# Designing a minibinder against YoeB

The target is the bacterial putative mRNA interferase YoeB.

Target sequence: MKLVWTLSSWDDYEFWQRTDARMVEKINDLIRNAKRTPFAGLGKPEPLKGDMAGYWSRRITAEHRFVYRVSGSGSEQRLEVIQCRFHYQ

Starting binder sequence: NDEDNIEEVVVIDEHAAGGEPEVAATVKYNKKTGEIVSKRKPSAISKKSFLAVLRFVYLAYIKSQ

This is the structural model for those sequences.
Amino acid sequence: MKLVWTLSSWDDYEFWQRTDARMVEKINDLIRNAKRTPFAGLGKPEPLKGDMAGYWSRRITAEHRFVYRVSGSGSEQRLEVIQCRFHYQ
Amino acid sequence: NDEDNIEEVVVIDEHAAGGEPEVAATVKYNKKTGEIVSKRKPSAISKKSFLAVLRFVYLAYIKSQ
């Protein structure tokens, strides 16, 4: 499964790389788990609604969410990271 | 074979000047060995951001051990 970041979600990840290595490790664990089981497992995955329908959220901490989408099929399946800092909406 | 273990990380510039999303960086690595197989920085991502992509690959490799 291909891992895809946006510049926005990559900025979130770089923020954690320079400020809090514990958050980086949590996010890496979420990515690995989401690759194995996209819609279940670590961080209480839940589907988002409204303008974010089609995206999923997992908890990093109380204040921060890992927002992602799974698209494509087979060898072209992608895990798209949309956000990994702050709460959505 | 080794190609079965190749993973890809892509960074997308969703607000590229042309209005269409563009690939900002691509890294392919062997998820078993951690070896970087190929890397490309085709557009607006900084050298610092590109090095952070490489750091992500290293951390993913270490954590998979």
């Amino acid at each position: 499964m291909k891992l895809v970041w946006t510049l926005s979600s990559w900025d979130d990840y770089e923020f954690w790389q320079r400020t809090d290595a514990r958050m980086v490790e949590k996010i890496n664990d979420l990515i690995r788990n989401a690759k194995r089981t996209p819609f279940a497992g670590l961080g209480k995955p839940e589907p988002l609604k409204g303008d974010m329908a089609g995206y999923w959220s997992r908890r990093i901490t109380a204040e921060h969410r890992f927002v992602y989408r799974v698209s494509g099929s087979g060898s072209e399946q992608r895990l798209e990271v949309i956000q990994c800092r702050f709460h959505y909406q | 074979n080794d190609e079965d273990n190749i993973e890809e990380v892509v960074v997308i510039d969703e607000h590229a000047a042309g209005g269409e999303p563009e690939v900002a960086a691509t890294v392919k690595y062997n998820k078993k060995t951690g070896e970087i197989v190929s890397k490309r920085k085709p557009s607006a991502i900084s050298k610092k951001s590109f090095l952070a992509v490489l750091r992500f690959v290293y951390l993913a490799y270490i954590k998979s051990q």

All structures and binding effects described here are computed predictions, not measurements.

## The C-terminal end of the binder helix

Trial 1 makes the change L59F in the binder helix. The variant is predicted to bind about as strongly as the starting design, which remains our template. Leucine and phenylalanine both only graze target N28, so the ring finds nothing new to hold.

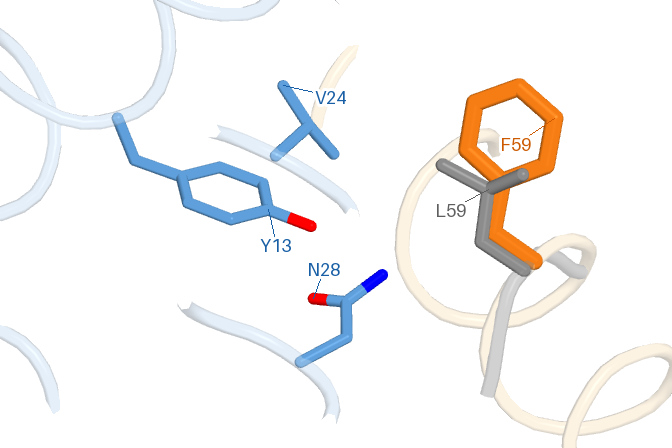
L59F beside target Y13, V24 and N28, with the old side chain gray, the new one orange and target residues blue. Dashes in these pictures mark polar contacts in a single prediction; some don't hold up in repeat predictions, and the text doesn't count them.

Trial 2 pairs R55K in the helix with K63R in the loop beyond it, and the computed effect on binding is neutral. Either side chain at 55 just brushes target Q17. Binder R63 still lies against target R32 and adds a salt bridge to target E25, which may be worth little where water competes for the charges.

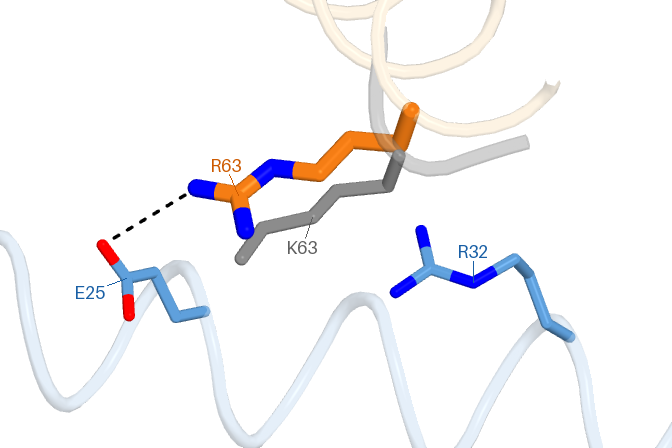
K63R with target E25 and R32.

## The paired strand and the helix beside it

Trial 3 combines V11A in the first strand with K48D in the helix. The model suggests that these leave affinity lower than before. No reliable complex emerges, so we have only the old contacts to read: binder V11 sits against target W5, L7 and W10, while K48 hardly reaches target E14. Alanine probably gives up hydrophobic packing, and aspartate could repel the target glutamate, but the effects cannot be separated.

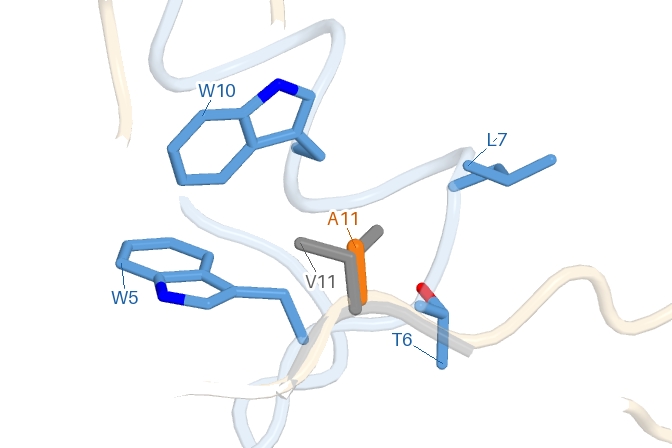
V11A among target W5, T6, L7 and W10.

Trial 4 puts D13M in the strand and S49K in the helix. The modelled bond with the target is weaker than in the template. There, binder D13 rests on target L7, and S49 hydrogen-bonds to target W10 and E14. The variant cannot be placed with confidence. A long lysine may not fit where serine does, though the methionine could also be responsible.

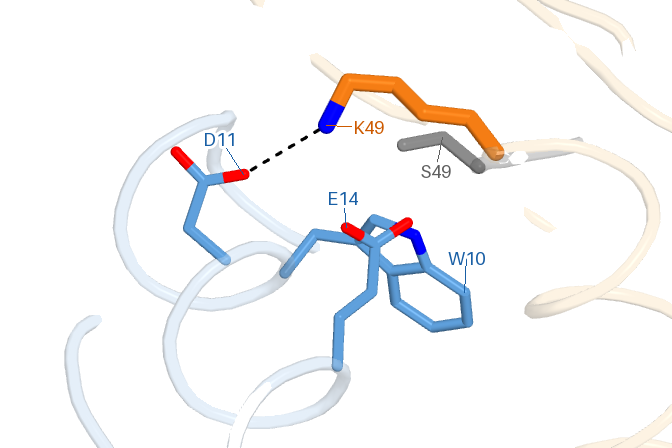
S49K near target W10, D11 and E14.

Trial 5 tests S49N and F56Y, both in the helix, and the variant is expected to bind about as well as the template. Binder N49 keeps the backbone hydrogen bond to target W10, but trades the bond to target E14 for packing against both residues. Y56 retains the phenylalanine's contacts with target L3, Y13 and I31 and adds N28. Binder K48 also comes close to target R18, a like charge, so gains and losses may cancel.

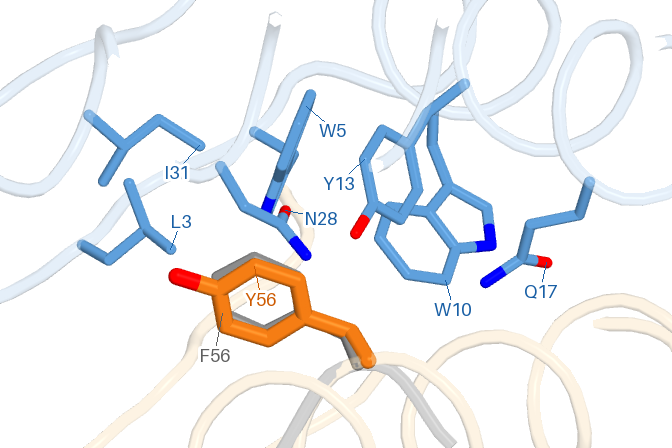
F56Y surrounded by target L3, W5, W10, Y13, Q17, N28 and I31.

## Where the first strand meets the loop

Trial 6 joins E14Q, in the binder loop after the first strand, with L59W in the helix. The predicted effect is neutral. Glutamine stays against target T6 but drops the glutamate's hydrogen bond to the backbone of target L7. Tryptophan reaches target E25, where leucine only skimmed target N28. Neither change is kept.

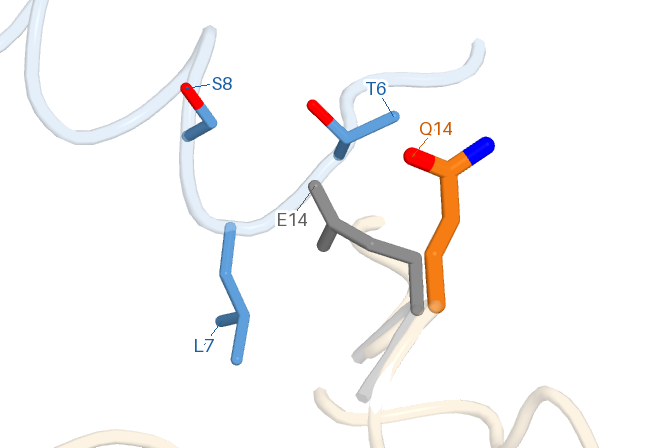
Binder E14Q beside target T6, L7 and S8.

Trial 7 brings I12A in the strand and S49H in the helix, which the model suggests lower affinity. In the template, binder I12 covers target V4 while its backbone pairs with target W5 and L7. The variant's position on the target is uncertain. Alanine can make the same backbone bonds but may support them less well, and histidine may crowd the serine's site by target W10 and E14.

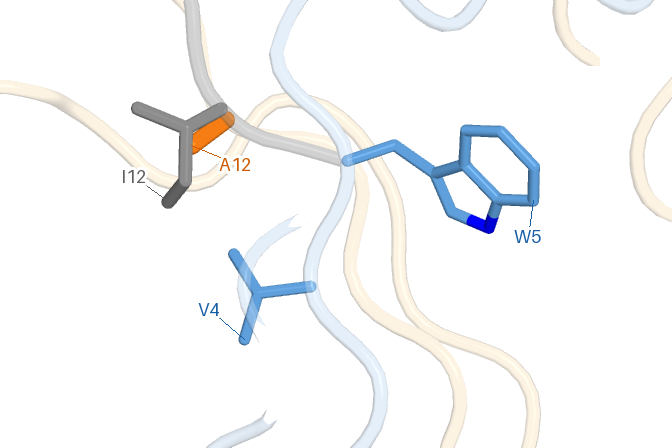
I12A with target V4 and W5.

Trial 8 makes the binder loop change E14A alone. The computed bond with the target is stronger, and this variant becomes the template. Alanine gives up both the contact with target T6 and the hydrogen bond to target L7, while binder I12 now settles against T6. Glutamine also removed the charge, with no gain alongside L59W, so the shorter side chain may be what helps, perhaps by letting the strand seat more easily.

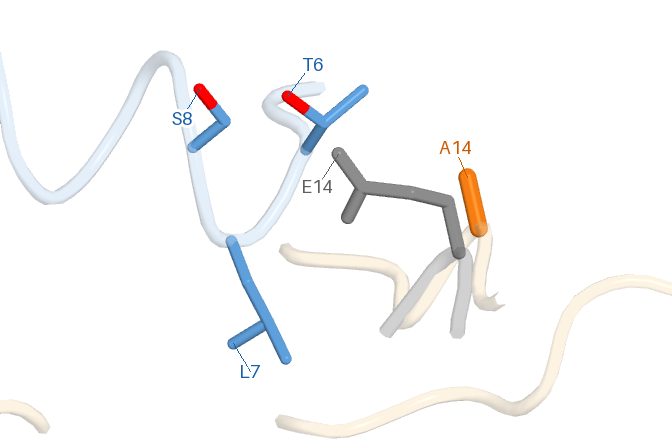
Binder E14A beside target T6, L7 and S8.

## The hydrophobic face and its edges

Trial 9 makes F56L and A60L, a turn apart on the helix. The variant is predicted to bind far more strongly than the template, and both changes are carried forward. Before the change, binder F56 touches target L3, W5, W10, Y13 and I31, and A60 has no lasting contact. L56 keeps the aromatic partners W5, W10 and Y13, while L60 reaches target N28.

Elsewhere, binder R55 now meets target Q17 and K63 forms a salt bridge with target E25, although I12 leaves target T6. Moving bulk from 56 to 60 may let the helix lie more evenly, but the credit belongs to the pair.

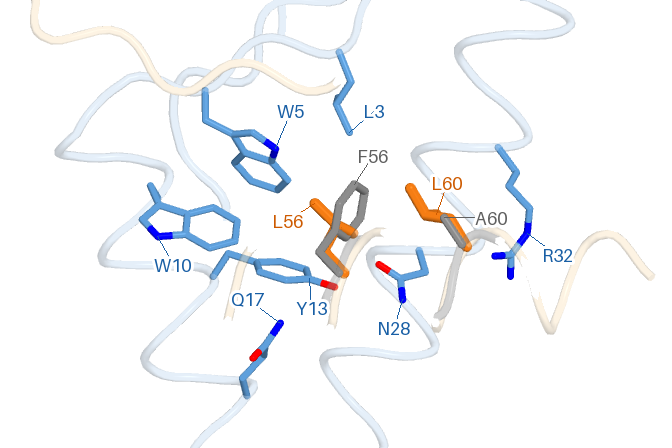
F56L and A60L with target L3, W5, W10, Y13, Q17, N28 and R32.

Trial 10 changes both ends of the first strand, with E7K and D13T. The computed effect is strongly unfavorable, and no dependable pose is found. Binder E7 had formed a salt bridge with target K35, so lysine would turn attraction into repulsion. That is a plausible cause, though threonine may also disturb the contact between binder D13 and target L7.

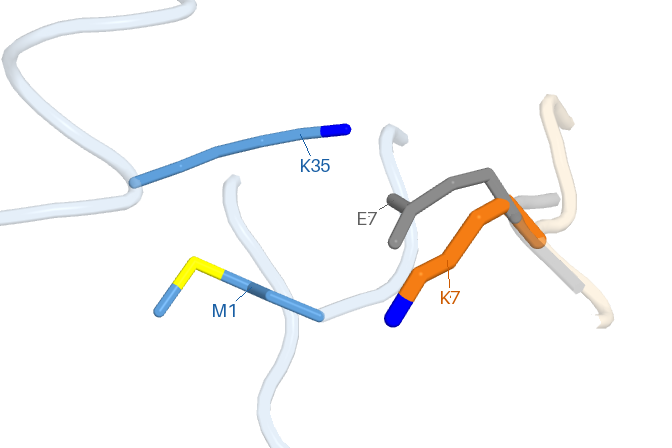
E7K near target M1 and K35.

Trial 11 combines A24I in the second strand with L60V in the helix. The model suggests that affinity ends up far lower than before, and it cannot settle how the variant sits. Binder A24 scarcely touches target L7, and isoleucine may be too large there. Valine is shorter than leucine and less comfortable in a helix, so it may lose the contact with target N28.

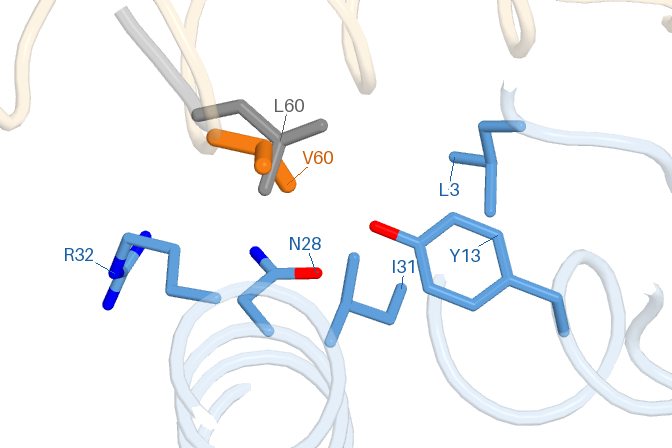
L60V among target L3, Y13, N28, I31 and R32.

Trial 12 pairs V11I in the strand with S49N in the helix, and the predicted bond with the target is much weaker. Isoleucine keeps valine's contacts with target W5 and W10 and also touches L7. Asparagine loses the serine's hydrogen bonds to target W10 and E14, and binder A52 comes away from that glutamate. S49N was tolerated alongside F56Y on the starting template, so its cost may depend on context, or the larger I11 may crowd the area around target W10.

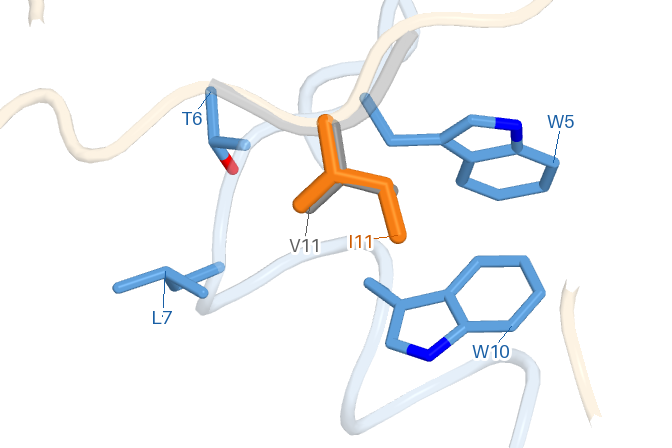
V11I among target W5, T6, L7 and W10.

## The polar flank of the helix

Trial 13 tests L59S alone, and the variant is expected to bind less strongly than the template. Binder L59 lightly touches target Y13, V24, N28 and R32. Serine hydrogen-bonds to N28 and gains a backbone hydrogen bond with R32, but binder R55 leaves target Q17 and K63 loses its salt bridge to target E25. Since phenylalanine and tryptophan were tolerated earlier, nonpolar bulk here may matter more than added hydrogen bonds.

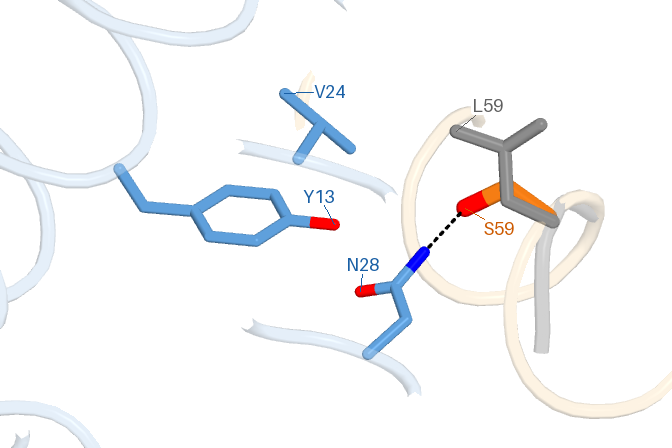
L59S beside target Y13, V24 and N28.

Trial 14 puts S38I in the third strand and A52S in the helix. The predicted effect is favorable, and the variant becomes the template. Binder S52 keeps alanine's packing against target W10 and E14 and its backbone hydrogen bond with target Q17, while the new hydroxyl bonds to E14 and Q17.

Further along, binder L60 extends its packing to target I31 and R32, and L59 gains a backbone hydrogen bond with R32, while K63 lets go of target E25 and R32. The serine offers the visible explanation, since neither residue at 38 holds the target, but an effect of isoleucine on the binder's fold cannot be excluded.

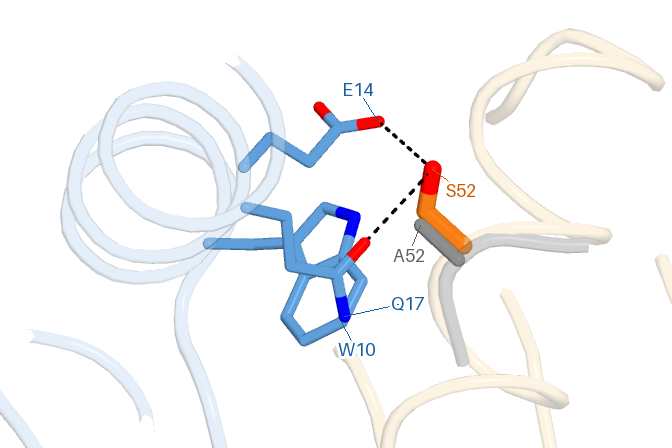
A52S with target W10, E14 and Q17.

## Packing along the helix and strand

Trial 15 makes the neighboring helix changes L60Y and Y61F, which the model suggests leave affinity far lower. Binder Y60 keeps leucine's contacts with target N28, I31 and R32 and adds a backbone hydrogen bond with R32, which binder S64 now bonds to as well. F61, however, lacks the hydroxyl that held target K35, and binder V11 parts from target L7. Either the lost hydrogen bond or the extra bulk at 60 could be the cause.

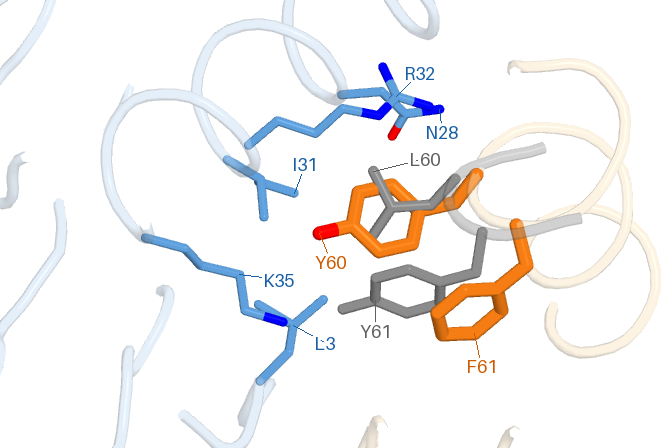
L60Y and Y61F with target L3, N28, I31, R32 and K35.

Trial 16 introduces I12Y in the strand and V53W in the helix. The modelled bond with the target is much weaker than in the template. Binder Y12 still covers target V4 and pairs with the backbone of W5 and L7, and W53 meets target W10 as valine did. Only the backbone hydrogen bond between binder L59 and target R32 disappears. The large rings may strain the fit, but the contacts do not explain so large a drop.

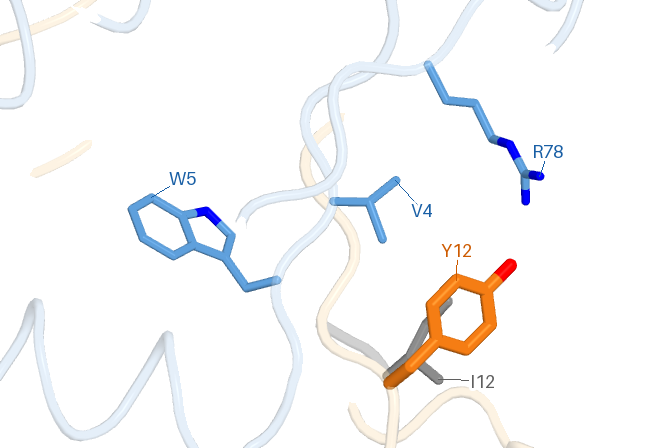
I12Y with target V4, W5 and R78.

## The whole interface

The best design comes from trial 14 and carries E14A, S38I, A52S, F56L and A60L. It is predicted to bind far better than the starting design, with a confidently modelled interface.

Final binder sequence: NDEDNIEEVVVIDAHAAGGEPEVAATVKYNKKTGEIVIKRKPSAISKKSFLSVLRLVYLLYIKSQ

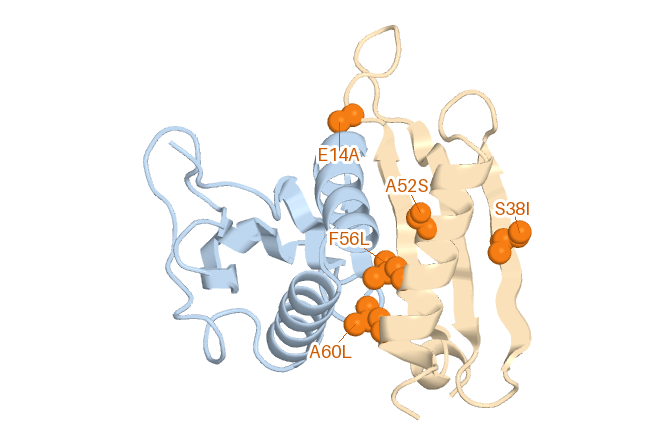
The final complex, with the target pale blue, the binder pale orange and side chains that differ from the start as orange spheres.

The predictions favor a binder strand whose positions 8, 10 and 12 pair with the backbone of target L3, W5 and L7. Medium-sized hydrophobic side chains suit binder 11 and 12, acidic ones at 7 and 8 meet target K35 and K2, and alanine does better than glutamate at binder 14.

On the binder helix, they favor small hydrogen-bonding residues at 49 and 52, facing target W10, E14 and Q17. Valine at 53 and leucine at 56 cover the target's aromatic patch, and leucine at 60 reaches target N28, I31 and R32. Binder 59 appears to want nonpolar bulk, and tyrosine at 61 offers a hydroxyl to target K35.

The predictions argue against serine at binder 59. Less certainly, because these changes came in pairs, they also argue against a positive charge at 7, resizing 11 or 12, enlarging 24, putting large side chains at 49 or 53, replacing leucine at 60 with valine or tyrosine, and removing the hydroxyl at 61.